A binder at this site had to satisfy several kinds of chemistry at once. The target, a NIF system FeS cluster assembly NifU N-terminal domain-containing protein from Pseudomonadota, offered a strand with backbone groups available for hydrogen bonding, beside a helical surface that mixed charged and hydrophobic side chains. Nothing was measured in a laboratory: the structures were computed, and each effect was judged from a model's assessment of the interface.

Target sequence: MNQRDAFYDNTHVMKDSRMSDGFTVEQTSKSNGMWLKLFSRLDPEGRTEVHYHVHGCPHLIAITSMAIRDTQKKSIQELETLDIKKYAKIIDLPKNKKRPSFFVGRCFKRMYKAFQEGLILWNFQLQIMRSKDLKQIF

Starting minibinder, 81 residues: DRERVDYYFPISPELARQLYSVLSSLEPRFRRFYEKNLITIYVDPDGHVYLVITKLDDDDDDDDDDLRDFMRALVEAAKRQ

Predicted complex (target, then binder):
């Protein structure tokens, strides 16, 4: 993706404000005017589907747009190595204006952690449902 | 500058009822986690239920396993219900 495309790409913007079956990470820095919300789920094959809402400067929006594209149809382990610094380089982010890059990096790292911890809770809920089904049969 | 971070984990209504009693029993064990995080059960307008964990500071701790330890303890305690 070239620099200009990153500023205008809205392919993965969340079009429906409702979350149904995934988890969400919402991150806000009011003093810096930055807000990012990541809506995350796994498809039946265990691959990621991620959508977002973002508010902030054009650099924040562009970095988010590029990062979100690289989080689609991945395994959870592939998210661990996501390198936000490469997107900052693509848009020529000034060296003394790194807050948007650090903000996005923290949010995606938290999303990775939320996937890992969400699986613990999700697997327990499946065990409850299976146990009830077996007890009803017997 | 203080960052607000909210995690929303979807849960069933049945699990939500189990978690209410469990959360209070875990508080003494996880005092530091409760000092840094607000834990709530949220029901949205459509009736979907979430376990919500709100971080109260912006400290990014890459070696912090506290959320993982808390989640495992939560599940283990709920199993005893």
């Amino acid at each position: 993706m070239n620099q200009r495309d990153a500023f205008y790409d809205n392919t993965h913007v969340m079009k429906d404000s409702r979350m149904s079956d995934g988890f969400t990470v919402e991150q806000t820095s009011k003093s810096n005017g930055m807000w990012l919300k990541l809506f995350s789920r796994l498809d039946p094959e265990g691959r990621t589907e991620v959508h977002y809402h973002v508010h902030g400067c054009p650099h924040l929006i562009a970095i988010t747009s590029m990062a979100i594209r690289d989080t689609q149809k991945k395994s959870i382990q592939e998210l661990e190595t996501l390198d936000i610094k490469k997107y900052a380089k693509i848009i020529d982010l000034p060296k003394n204006k790194k807050r948007p890059s650090f903000f996005v990096g923290r949010c995606f790292k938290r999303m990775y952690k939320a996937f890992q911890e969400g699986l613990i809770l999700w697997n327990f809920q499946l065990q409850i449902m299976r146990s009830k089904d077996l007890k009803q049969i017997f | 500058d203080r960052e607000r971070v909210d995690y929303y984990f979807p849960i069933s209504p049945e699990l939500a009822r189990q978690l209410y009693s469990v959360l209070s029993s875990l508080e003494p064990r996880f005092r530091r986690f409760y000092e840094k995080n607000l834990i709530t059960i949220y029901v949205d307008p459509d009736g979907h239920v979430y376990l919500v964990i709100t971080k109260l500071d912006d400290d990014d701790d890459d070696d912090d396993d506290d959320l993982r330890d808390f989640m495992r303890a939560l599940v283990e305690a709920a199993k005893r219900q």

In the starting model, the binder's first strand paired with the target's strand from Thr24 to Thr28, while its first and third helices lay against the target around Glu117 and Phe124. Each trial was made on, and compared with, the best design so far, called the baseline.

Trial 1 combined Glu14Asp, Leu67Tyr and Met71Ser, and predicted affinity was lower. In the binder's first helix, the shorter aspartate lost the salt bridge that Glu14 had made with the target's Lys132. In the third helix, tyrosine failed to keep Leu67's packing against the target's Glu117, and serine gave up a marginal contact nearby. Any of these losses could have contributed.

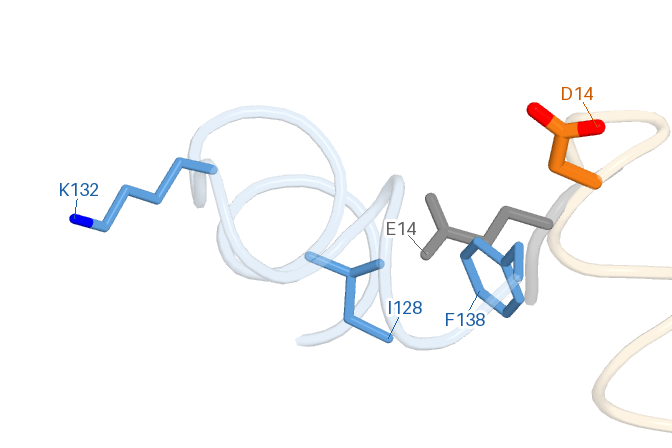
Glu14Asp near the target's Ile128, Lys132 and Phe138, with the old side chain in gray, the new one in orange and target residues in blue. Each close-up shows one of several predicted models, with close polar atoms joined by dashes; a bond that most other predictions lack is treated as absent in the text.

Trial 2 introduced Tyr8Val and Leu51Ile, and predicted binding was greatly reduced. The binder's Tyr8 had paired with and packed against the target's Thr24, whereas valine paired with Gly22 and touched Met19. Position 51, in the third strand, lost a faint contact with the target's Leu121. The binder's Arg4 also switched backbone partners from Thr28 to Glu26, suggesting that the strand had slipped out of its preferred register.

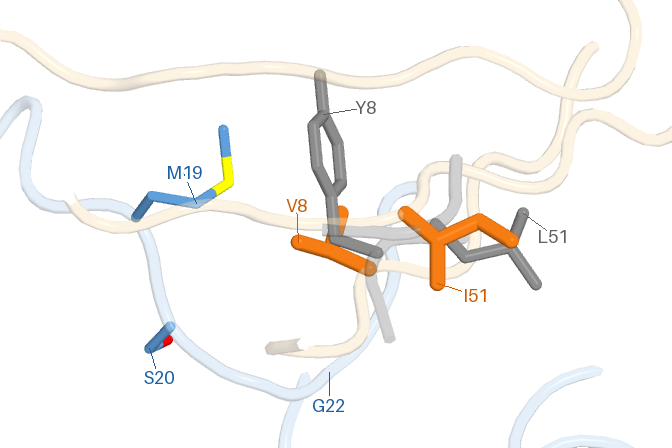
Tyr8Val and Leu51Ile with the target's Met19, Ser20 and Gly22, the old binder overlaid on the new pose.

Asp1Asn, Ser12Thr and Met71Ser, in trial 3, lowered predicted affinity. At the binder's N-terminus, hydrogen bonds to the target's Ser29 and Ser31 gave way to simple packing on Ser29. Loop position 12 lost its backbone hydrogen bond to the target's Gln125, and position 71 remained marginal. The binder adopted a different pose, which made the cause hard to locate.

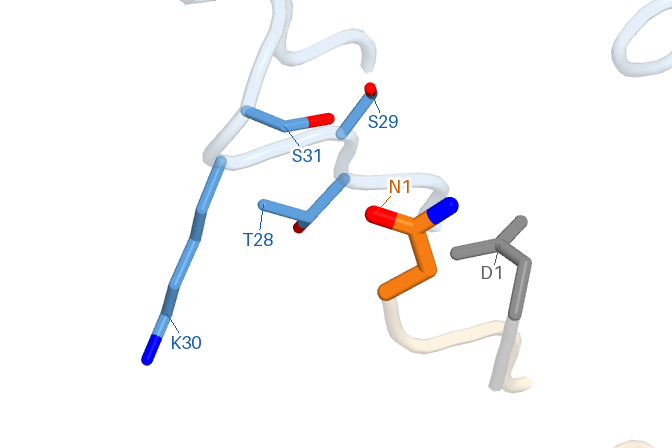
Asp1Asn near the target's Ser29 and Ser31, the old binder overlaid on the new pose.

With Val5His and Tyr8Leu in trial 4, predicted affinity was much lower. Both lay in the binder's first strand. Histidine kept valine's packing on the target's Arg110 and added a hydrogen bond to Gln27, while leucine preserved the contacts with Thr24. These local changes did not explain the drop. Elsewhere, however, the binder's Glu3 lost its salt bridge to Arg110, possibly because the bulkier histidine disturbed that arginine.

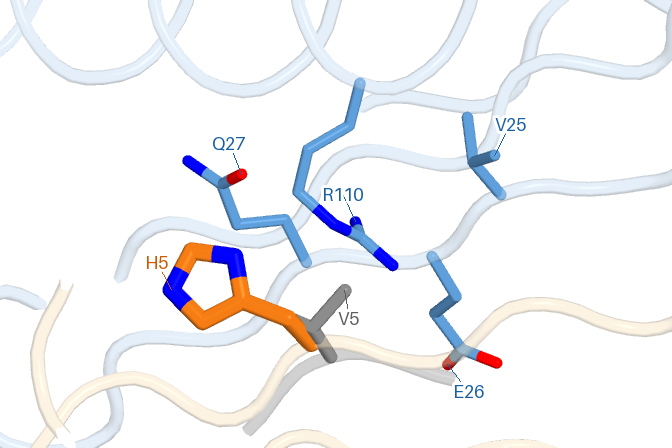
Val5His among the target's Val25, Glu26, Gln27 and Arg110.

Trial 5 paired Leu15Lys with Ala78Gly and reduced predicted binding. The binder's Leu15 and Ala78, on separate helices, had both packed on the target's Phe124, and Leu15 also on Gln125. Neither replacement held a steady contact, and the pose shifted. A charged lysine probably suited this aromatic patch poorly, while glycine removed a methyl group and tends to destabilize helices.

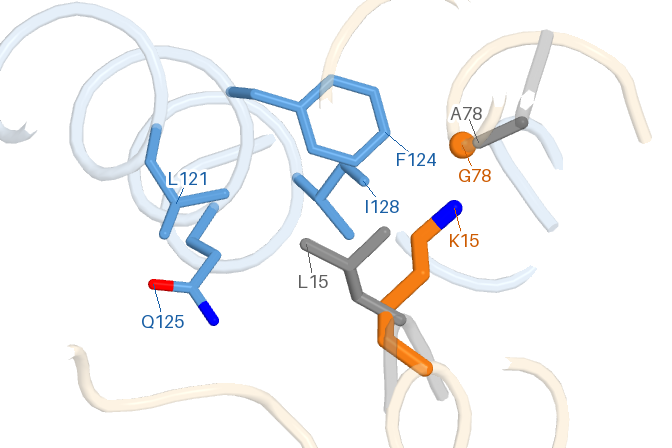
Leu15Lys and Ala78Gly near the target's Leu121, Phe124, Gln125 and Ile128.

Trial 6 made the single substitution Asp1Ser, and predicted binding was essentially unchanged. The binder's terminal residue lost its hydrogen bonds to the target's Ser29 and Ser31. Such bonds at a flexible chain end compete with water and were apparently worth little. The starting design remained the baseline.

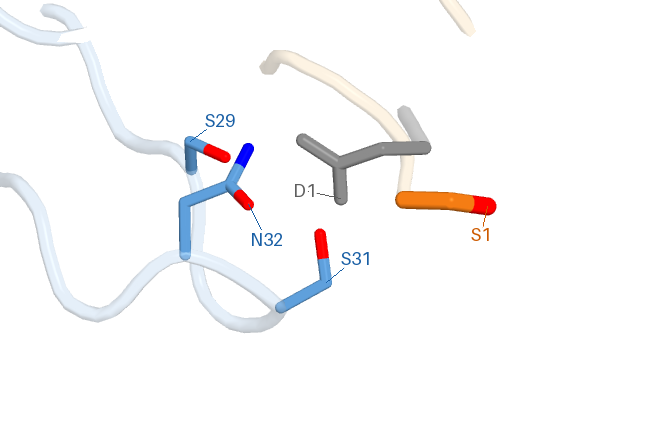
Asp1Ser beside the target's Ser29, Ser31 and Asn32.

Glu3Asp and Asp64Ile gave lower predicted affinity in trial 7. Glu3, just ahead of the binder's first strand, had formed salt bridges with the target's Arg106 and Arg110. Aspartate, with the same charge but a shorter reach, kept only the bridge to Arg106. Isoleucine at loop position 64 gained packing on the target's Glu117 and Leu121, but in a different pose, so either substitution could have moved the binder.

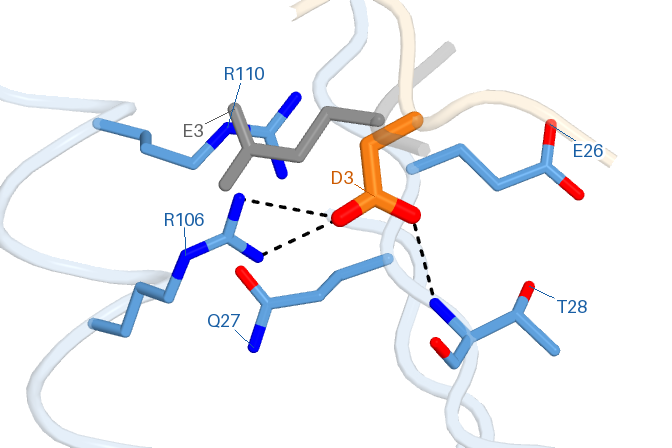
Glu3Asp near the target's Gln27, Thr28, Arg106 and Arg110, the old binder overlaid on the new pose.

In trial 8, Glu3Gln, Asp6His and Val75Gly reduced predicted binding. Glutamine hydrogen-bonded to the target's Gln27 and the backbone of Arg106 but, being neutral, could not form salt bridges. The pose changed, with binder position 6 pairing with the target's Thr24 instead of Glu26. Glycine in the third helix also forfeited valine's packing on the target's Phe124, so several parts of the interface were disturbed together.

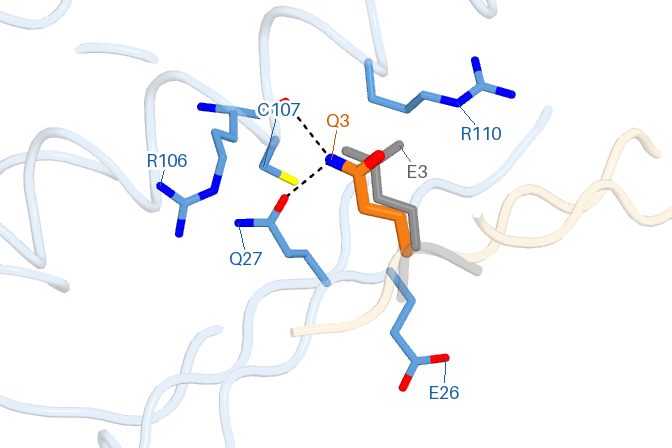
Glu3Gln near the target's Gln27, Arg106 and Arg110, the old binder overlaid on the new pose.

Trial 9 tested Glu3Lys with Arg4His, and predicted affinity fell. Lysine reversed the charge at binder position 3, leaving the target's Arg106 and Arg110 to pack on Ser29. Histidine retained the backbone pairing with the target's Thr28 and added packing there. The binder's Asp58 took up salt bridges to both arginines, but this apparently did not compensate.

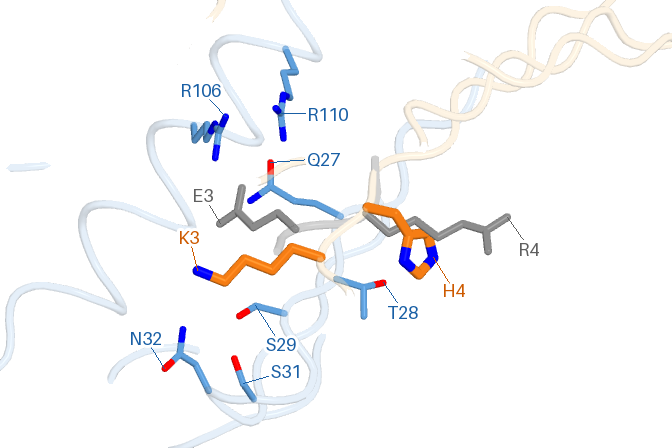
Glu3Lys and Arg4His near the target's Thr28, Ser29, Arg106 and Arg110.

Pro10Gln, alone in trial 10, improved predicted binding. Proline, at the end of the binder's first strand, had packed on the target's Gly22 and Phe23 but had no backbone NH to donate. Glutamine paired with the Gly22 backbone, hydrogen-bonded to the backbones of Ser20 and Asp21, and made a backbone hydrogen bond to the target's Trp122. Extending the strand pairing and engaging the adjoining loop probably explained the gain. This design became the baseline.

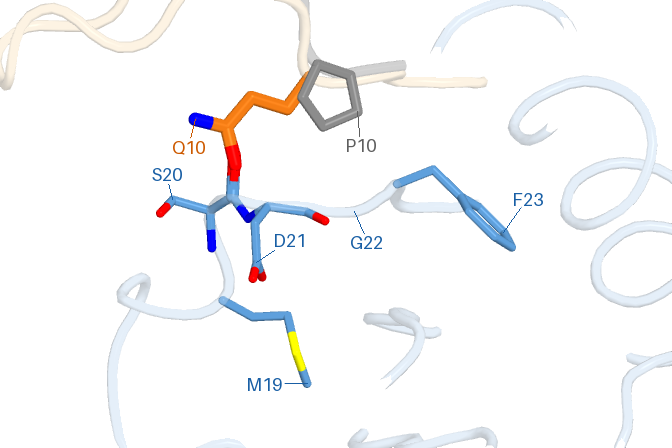
Pro10Gln beside the target's Ser20, Asp21, Gly22 and Phe23.

Trial 11 added Asp6Thr and Leu15Val, and predicted affinity was higher. The binder's Asp6 had placed a negative charge close to the target's Glu26. Threonine, neutral and well suited to strands, removed that likely repulsion while keeping the backbone pairing. Valine still packed on the target's Phe124 and Gln125, though no longer on Ile128, and the binder's Gln18 gained contact with Phe124. Charge relief was a plausible cause, but the substitutions were not separated. Both were carried forward.

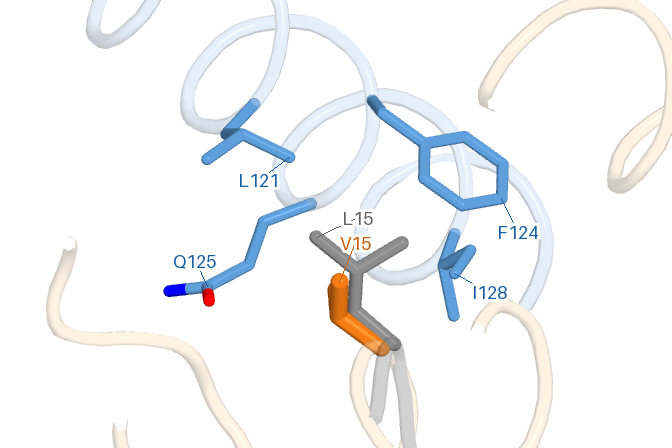
Leu15Val near the target's Leu121, Phe124, Gln125 and Ile128.

Glu3Arg and Lys79Met, in trial 12, sharply reduced predicted binding. Arginine put a positive charge beside the target's Arg106 and Arg110, replacing attraction with likely repulsion, and the binder's strand slipped in register. In the third helix, methionine lost both lysine's packing on the target's Phe124 and its hydrogen bond to Gln127.

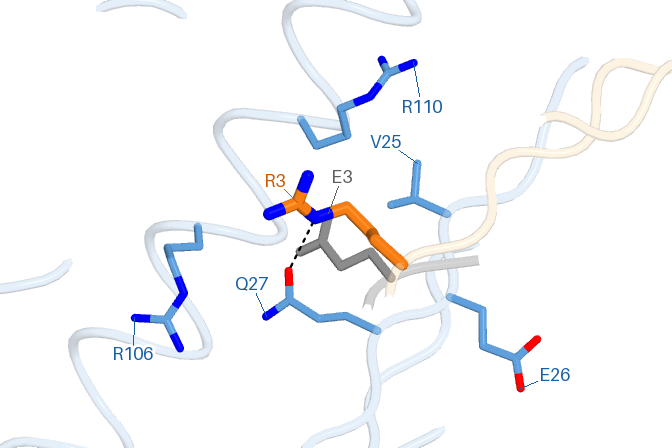
Glu3Arg near the target's Gln27, Arg106 and Arg110, the old binder overlaid on the new pose.

Trial 13 brought Pro28Lys, Leu67Gln and Arg68Leu, and predicted affinity rose. In the binder's third helix, glutamine kept the packing on the target's Glu117 and added a hydrogen bond, a sensible match for a carboxylate. Leucine lost position 68's backbone hydrogen bond to Glu117 but packed on both it and Gln116. Binder position 28 had no steady target contact before or after, although removing proline may have helped the first helix. No substitution could be credited alone, and all three entered the baseline.

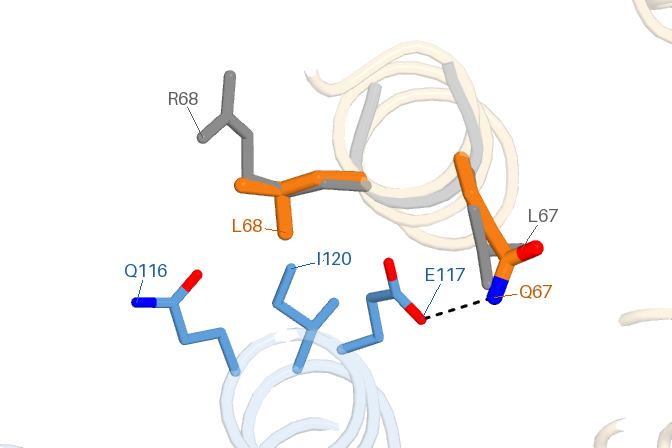
Leu67Gln and Arg68Leu against the target's Gln116, Glu117 and Ile120.

Trial 14 made only Glu3Ile, and predicted affinity was much lower. Isoleucine still packed on the target's Gln27, Arg106 and Arg110, but the salt bridges vanished and the binder took a different pose. As an isolated substitution, this was the clearest evidence that packing could not replace glutamate here, probably because its charge helped hold the strand in place.

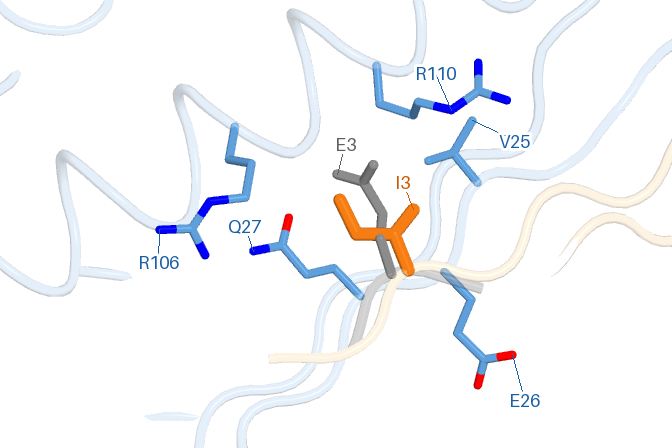
Glu3Ile near the target's Gln27, Arg106 and Arg110, the old binder overlaid on the new pose.

Glu3Ile together with His48Glu, in trial 15, greatly reduced predicted binding. Isoleucine touched the target's Gln27 and Arg110 without salt bridges, again in a different pose. Position 48, in the binder's third strand, had no steady target contact as either residue, so the added acid did not stand in for Glu3.

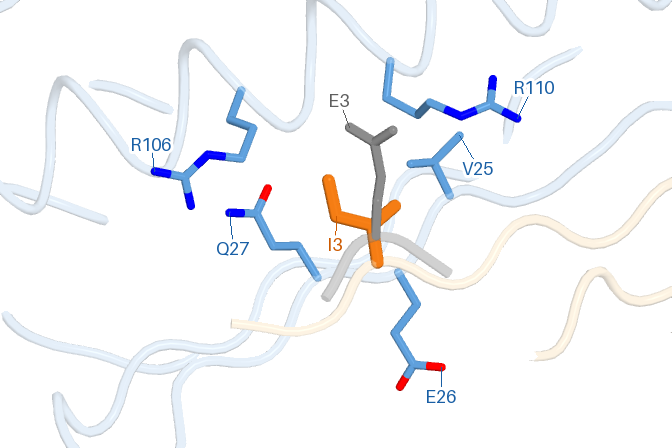
Glu3Ile with the target's Val25, Gln27, Arg106 and Arg110, the old binder overlaid on the new pose.

Gln18Arg left predicted binding about unchanged in trial 16. The longer side chain in the binder's first helix kept its packing on the target's Phe124 and also reached Ile128. That extra contact brought no evident benefit, and the substitution was not kept.

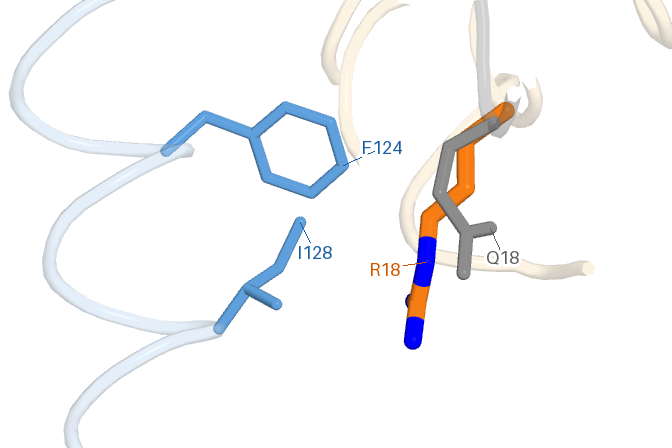
Gln18Arg beside the target's Phe124 and Ile128.

The best design overall came from trial 13 and carried Asp6Thr, Pro10Gln, Leu15Val, Pro28Lys, Leu67Gln and Arg68Leu. Its predicted binding was greatly improved over the start, and its interface was modelled with confidence.

Final sequence: DRERVTYYFQISPEVARQLYSVLSSLEKRFRRFYEKNLITIYVDPDGHVYLVITKLDDDDDDDDDDQLDFMRALVEAAKRQ

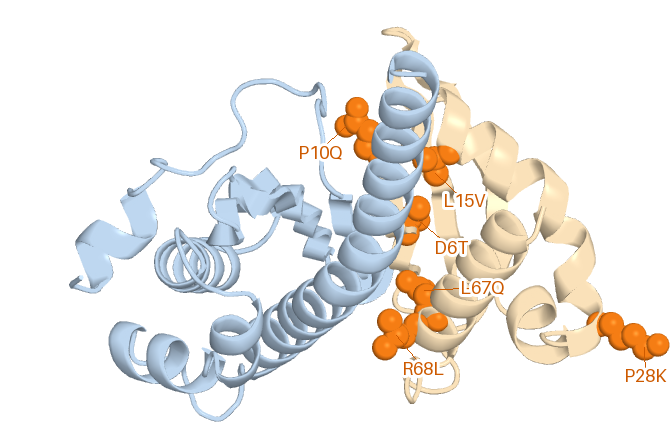
The whole final complex, with the target in pale blue, the binder in pale orange and side chains that differ from the start as orange spheres.

The predictions favored a binder strand paired in register with the target from Gly22 to Thr28. At one end, binder position 3 needed glutamate to engage the target's Arg106 and Arg110, and every design with a shorter, neutral or positive residue there fared worse. At the other, glutamine was preferred to proline at position 10, where it bonded to the target's loop backbone. Between them, the best design had neutral threonine at position 6 beside the target's Glu26, and kept Val5, Tyr7, Tyr8 and Phe9 for packing, although Tyr7 and Phe9 were never varied.

On the helical surface, the predictions favored nonpolar packing around the target's Phe124, supplied by the binder's Val15, Val75 and Ala78 and the long side chain of Lys79. Near the target's Glu117, they favored a hydrogen-bonding glutamine at binder position 67 with leucine at 68. These preferences came from combined substitutions and were less certain, as were the cautions against lysine at 15, glycine at 75 or 78, and aliphatic residues at 8. Binder positions 1 and 18 each tolerated a change. Above all, the predictions argued against losing the glutamate at position 3 or shifting the strand, even in exchange for new contacts.